The starting design is an 85-residue minibinder that lays its second and third helices against a cystatin domain-containing protein from Coffea.

Target sequence: MAAVAANFPVAGVAKNPMQGLKPALVVGALKQLAGQKQGQGNAAVPDDWTVVSTLDRHIQALGAFAVDEHNKQTKDQLVFVAVLSGIKKTEDDRSTYCLLISAKNSTGKLGSYNAVIIEYNTGCQQLLQFEESP

Starting design: SEEELDELIEDAADYLISYYEENAPDTPPEELKKLKKKIKKLMRNQFDFLEELAGEPFTEEEIKIIIKIIINFVLKLLKEKLASQ

In silico complex, binder last:
């Protein structure tokens, strides 16, 4: 009864907000926004996405959520430090965030991570992707 | 330490104010003082919030990363303020 329905696409609305985006382009934009990569002028943010403020406490809380959720799902022990940069795409019922996050691993070593988070207008949050940034 | 954090925030605010003054040299000294005070308060509040989210004190290396993040964002805000003048 349960397993097959969980993987079925839902008609009518794009389910994958990252569809059509190359991951390398997003990672490059986030690194340029964080000052980790040199570029002329503003970073090349994809169409329909806007830059978020890293001073926004909600953005930092989303980064902390991403680390906590990743730890729960994978039994990792990362410690959140800060969101370094981010972009978001806002739709009628949700906003999608792509964040570059600094976190400390279990040996105390700092690393950078890319996270994709959906926040629904109900306030529910979902971690779609979390991976170490090259 | 608290004293090291206060020194880093003071130095960062001085850097940011020097940038603003260099790009808006007619700014009255009293406005620069008010701006510096706002910058320092913003930096302290943001740092405290991030430390609360982390759930443990930051190391000296982590503090420097966080201060750099805040500096870069405040610098962006100052550039936008200057461009709107």
């Amino acid at each position: 009864m349960a397993a097959v329905a969980a993987n079925f696409p839902v008609a009518g609305v794009a389910k994958n907000p990252m569809q059509g985006l190359k991951p390398a382009l997003v990672v490059g934009a986030l690194k340029q926004l964080a000052g980790q990569k040199q570029g002329q002028g503003n970073a090349a943010v994809p169409d329909d996405w806007t830059v978020v403020s890293t001073l926004d406490r909600h953005i930092q809380a989303l980064g902390a959520f991403a680390v906590d959720e990743h730890n729960k799902q994978t039994k990792d022990q990362l410690v959140f430090v800060a969101v370094l940069s981010g972009i978001k795409k806002t739709e009628d019922d949700r906003s999608t965030y792509c964040l570059l996050i600094s976190a400390k691993n279990s040996t105390g070593k700092l690393g950078s991570y890319n996270a994709v988070i959906i926040e629904y207008n109900t306030g529910c949050q979902q971690l779609l992707q979390f991976e170490e940034s090259p | 330490s608290e004293e090291e954090l206060d020194e880093l925030i003071e130095d960062a605010a001085d850097y940011l104010i020097s940038y603003y003054e260099e790009n808006a040299p007619d700014t009255p000294p009293e406005e620069l003082k008010k701006l510096k005070k706002k910058i320092k308060k913003l930096m302290r509040n943001q740092f405290d919030f991030l430390e609360e989210l982390a759930g443990e004190p930051f190391t000296e290396e982590e503090i420097k990363i966080i201060i750099k993040i805040i500096i870069n964002f405040v610098l962006k805000l100052l550039k936008e303020k200057l461009a709107s003048q």

None of the binders described here has been made or assayed, and all structures and binding effects are predictions.

On binder helix 2, L42 and Q46 meet target loop residue L55, and Q46 hydrogen-bonds to the target backbone at T54 and L55. Binder F49 lies against R57 and Q60 of a target helix, while binder L50 and L53 reach both that helix and a neighbouring strand. Binder E56 and E62 form salt bridges with target K104. Along binder helix 3, I66 touches target V81, I69 touches target L84, and I70 and F73 return to target L55. Each new design is made from, and compared with, the best so far, called the incumbent.

The model suggests that L to K at position 53 lowers affinity for the target. The leucine rests against target Q60, A64 and F80, whereas the lysine design has no reliable bound structure. A charged group is probably costly to bury in this largely nonpolar patch.

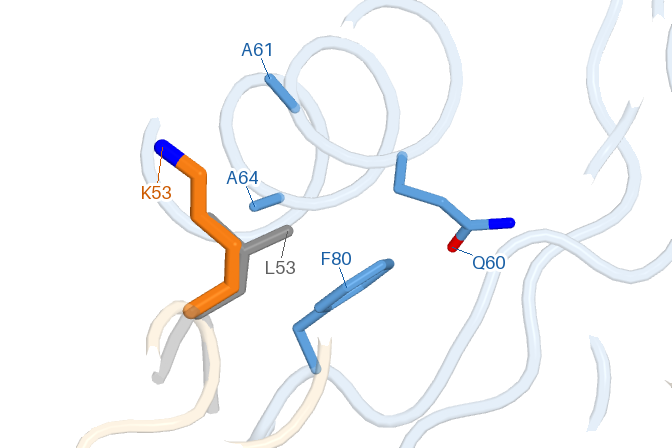
L to K at position 53 near target Q60, A64 and F80, with the old side chain gray, the new one orange and target residues blue. Throughout, dashed lines are the polar contacts of just the one model drawn; the description keeps to bonds found in a majority of the models.

The predicted binding change for L to F at position 50 is a decrease. Leucine fits against target Q60 and A82, and with phenylalanine the binder's placement becomes uncertain. Both are hydrophobic, so the ring's size or shape is the likelier obstacle.

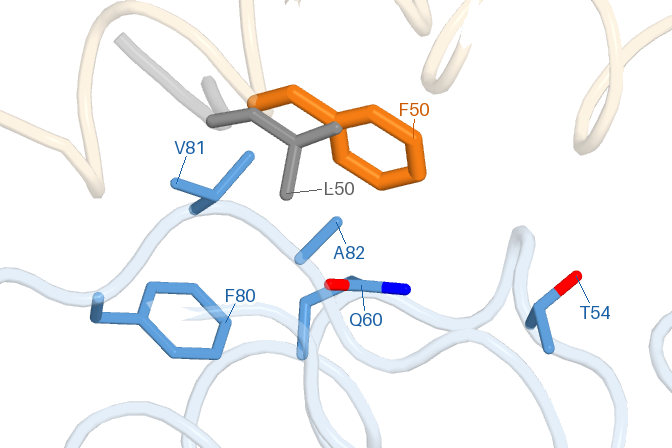
L to F at position 50, with target Q60, F80 and A82.

After L to F at position 53, the binder is expected to lose affinity relative to the incumbent. No dependable arrangement replaces the leucine's contacts with target Q60, A64 and F80. Taken with the lysine result, this suggests that the site selects for shape as well as nonpolar character.

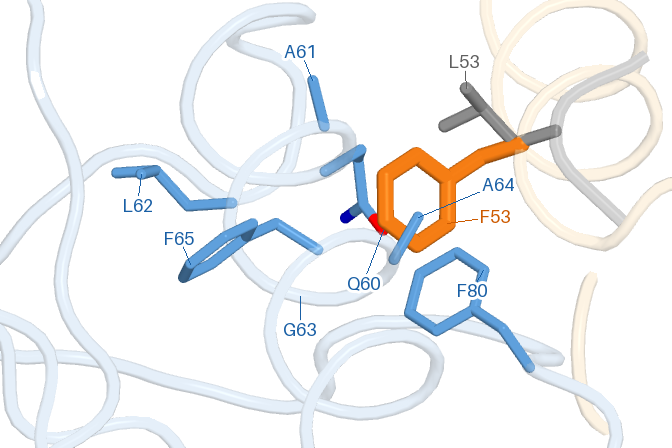
L to F at position 53, overlaid on the incumbent's pose beside target Q60, A64 and F80.

According to the model, N to W at position 72 leaves affinity far lower than before. The asparagine only grazes target A34, and the tryptophan design cannot be placed with confidence. The large ring may crowd the interface edge, but so slight an original contact does not explain the loss.

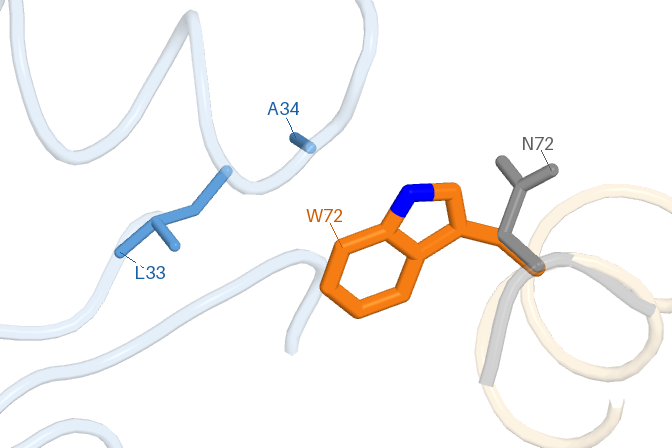
N to W at position 72, overlaid on the incumbent's pose beside target L33 and A34.

For A to M at position 54, the computed effect is a decrease in binding. Alanine sits just within reach of target V79 and F80, and methionine yields no well-defined complex. There may be too little room here for a long side chain.

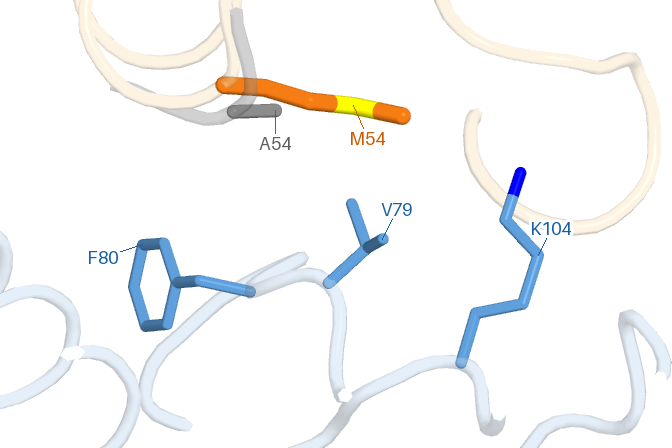
A to M at position 54, with target V79, F80 and K104.

With Q to I at position 46, the binder is predicted to show a large loss in affinity. Glutamine lies against target L55 and hydrogen-bonds to the backbone of T54 and L55; the isoleucine design has no trustworthy placement. A hydrocarbon side chain cannot make those bonds, which plausibly anchor the binder to this loop.

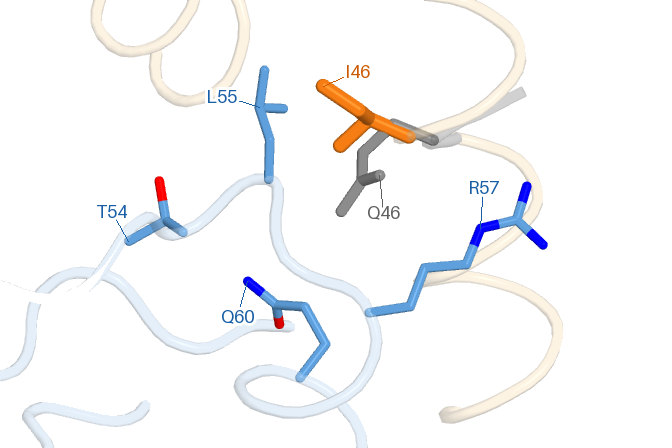
Q to I at position 46, overlaid on the incumbent's pose beside target T54 and L55.

The model suggests that F to N at position 49 leaves affinity far higher than before. Phenylalanine leans on target R57 and Q60, while asparagine stays against R57 and adds a hydrogen bond to it. Elsewhere, binder F73 loses contact with target S53. A compact polar group appears to suit the arginine better than an aromatic ring does, and this design becomes the incumbent.

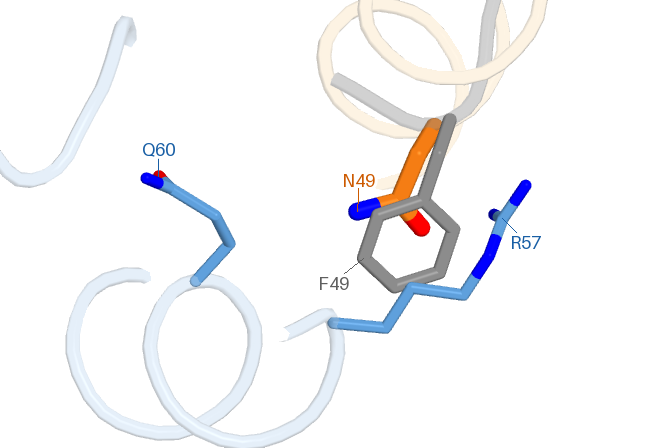
F to N at position 49, with target R57 and Q60.

The predicted change for N to Y at position 49 is a decrease in binding. Tyrosine replaces the asparagine's hydrogen bond with one to the backbone of target R57, and touches both R57 and Q60. Binder F58 gains contact with target V81, and binder E61 and E62 with target L110, while binder L77 leaves target L55. Added contacts therefore need not help, and the size or bonding geometry of asparagine may matter more. Binder N49 is retained.

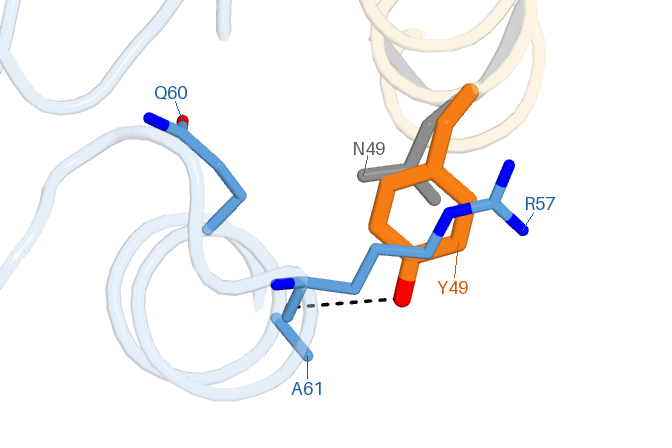
N to Y at position 49, with target R57, Q60 and A61.

After I to V at position 66, the binder is expected to show a large gain in affinity over the incumbent. Isoleucine presses against target V81, whereas valine, one carbon smaller, scarcely reaches it. The contacts do not explain the gain, although less bulk might let the helix settle more comfortably. This design, carrying N49 and V66, becomes the incumbent.

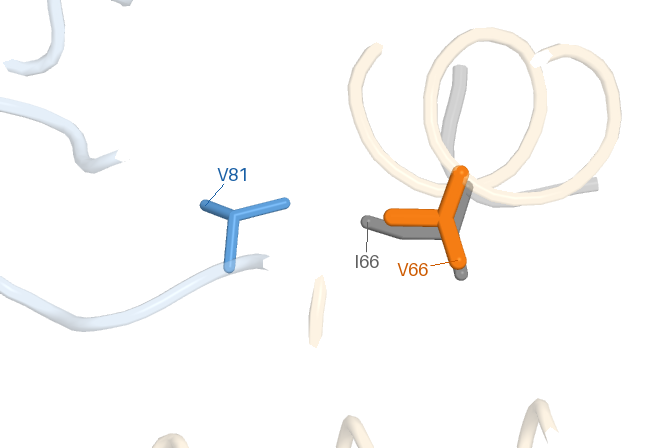
I to V at position 66, with target V81.

Modelling indicates that L to N at position 53 greatly lowers affinity. In the incumbent, leucine contacts target Q60, A61, A64 and F80, and with asparagine no convincing complex forms. A shorter, polar side chain probably covers this patch poorly, consistent with leucine also outperforming lysine and phenylalanine.

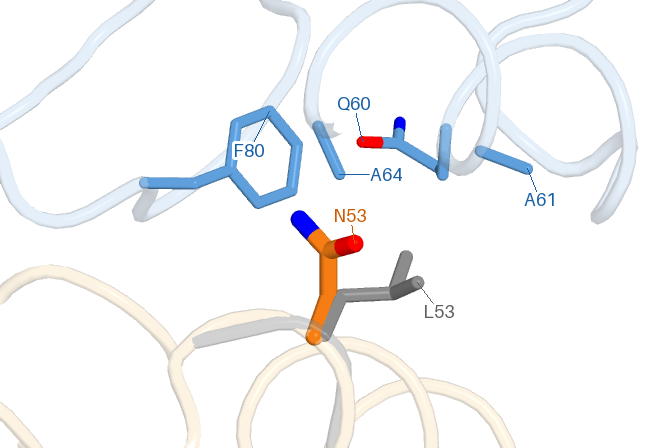
L to N at position 53, overlaid on the incumbent's pose beside target Q60, A61, A64 and F80.

The computed binding change for E to I at position 52 is a large decrease. The glutamate has no persistent target contact, yet the isoleucine design lacks a reliable pose, so direct contacts offer no explanation. Glutamate might support the binder's helix or provide longer-range attraction to target R57.

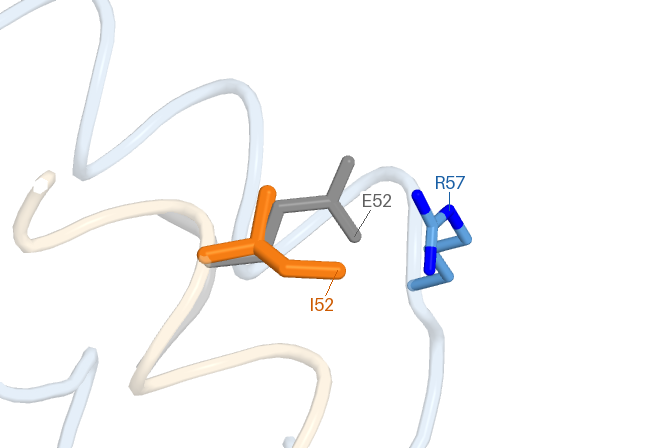
E to I at position 52, overlaid on the incumbent's pose beside target R57.

Following E to W at position 56, affinity is expected to fall far below the incumbent's. This binder loop glutamate touches target V79 and forms a salt bridge with target K104, while the tryptophan design's position is unresolved. Loss of the charge pair, added bulk, or both could be responsible.

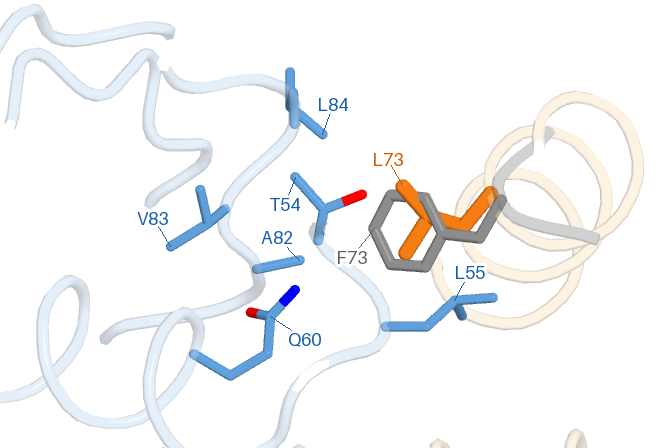
E to W at position 56, with target V79 and K104.

The model suggests that F to L at position 73 leaves affinity much lower. Phenylalanine covers target T54 and L55, but leucine reaches only L55. The hydrogen bond from binder Q46 moves from the backbone of target T54 to that of L55, binder L42 loses target L55, and binder I65 loses target L110. These shifts suggest that the ring helps seat both helices.

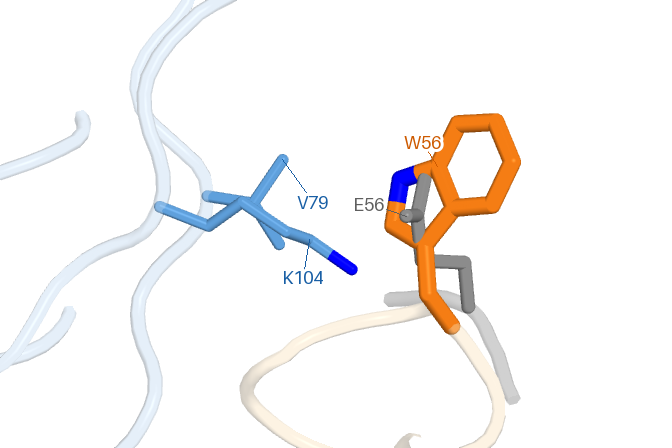
F to L at position 73, with target T54, L55 and L84.

For L to F at position 42, the predicted effect is a sharp decrease in binding. Leucine lies against target L55, and the phenylalanine design has no dependable bound arrangement. Several binder side chains converge on that target residue, possibly leaving no space for another ring.

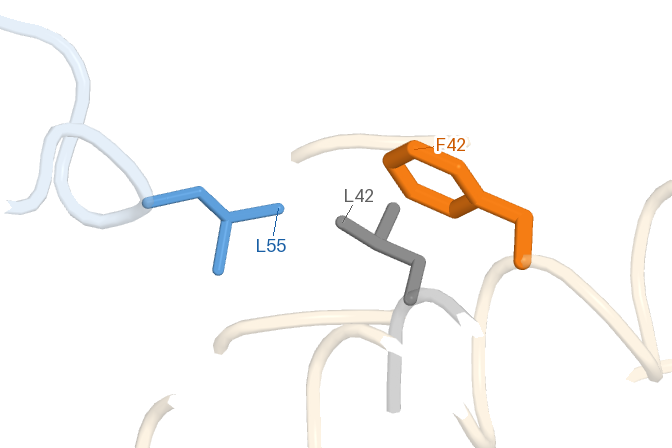
L to F at position 42, with target L55.

After F to Y at position 73, the binder is predicted to show a large loss relative to the incumbent. Phenylalanine's contacts with target T54 and L55 give way to an uncertain placement. Tyrosine adds only a hydroxyl, which may clash or be buried without a partner. Together with the leucine result, this points to a close fit around phenylalanine.

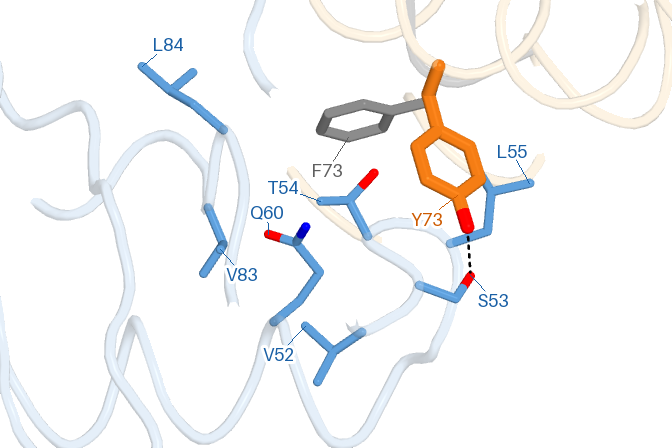
F to Y at position 73, with target T54, L55, V83 and L84.

In the model, L to V at position 42 leaves affinity about where it was. Valine preserves the contact with target L55, so this position seems to tolerate a smaller aliphatic group more readily than a larger aromatic one. The incumbent stays, with L42.

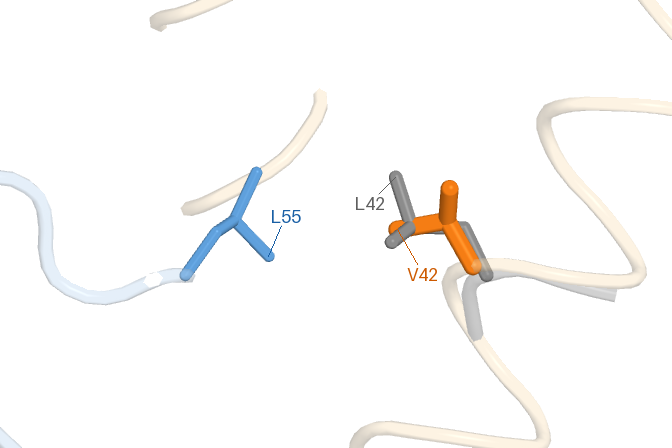
L to V at position 42, with target L55.

The best design overall combines F to N at position 49 with I to V at position 66. It has a confidently modelled interface and is predicted to bind far better than the starting design.

Final design: SEEELDELIEDAADYLISYYEENAPDTPPEELKKLKKKIKKLMRNQFDNLEELAGEPFTEEEIKIVIKIIINFVLKLLKEKLASQ

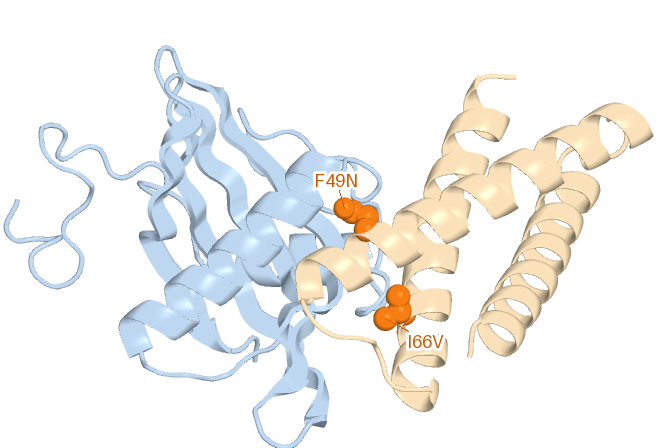
The final complex, with the target pale blue, the binder pale orange and the mutated side chains N49 and V66 as orange spheres.

Against this target, the predictions favor closely fitted nonpolar side chains bordered by specific polar contacts. At the target's T54 and L55 loop, they favor binder Q46 for backbone hydrogen bonding, phenylalanine at 73, and leucine or valine at 42, with binder L77 alongside. Leucines at binder positions 50 and 53 suit the surface formed by target Q60, A61, A64, F80 and A82. Asparagine is preferred at 49, facing target R57, and valine over isoleucine at 66, near target V81. Binder E56 and E62 pair with target K104, and binder E52 and N72 are worth keeping despite little direct contact. Binder I65 and I69 meet target strands and binder K76 hydrogen-bonds to the backbone of target L33, though these positions and 62 are not probed by mutation.

The predictions disfavor aromatic rings at binder positions 42, 49, 50 and 53, charged or polar residues at 53, extra bulk at 54 and 72, leucine or tyrosine at 73, and hydrophobic replacements for Q46, E52 or E56.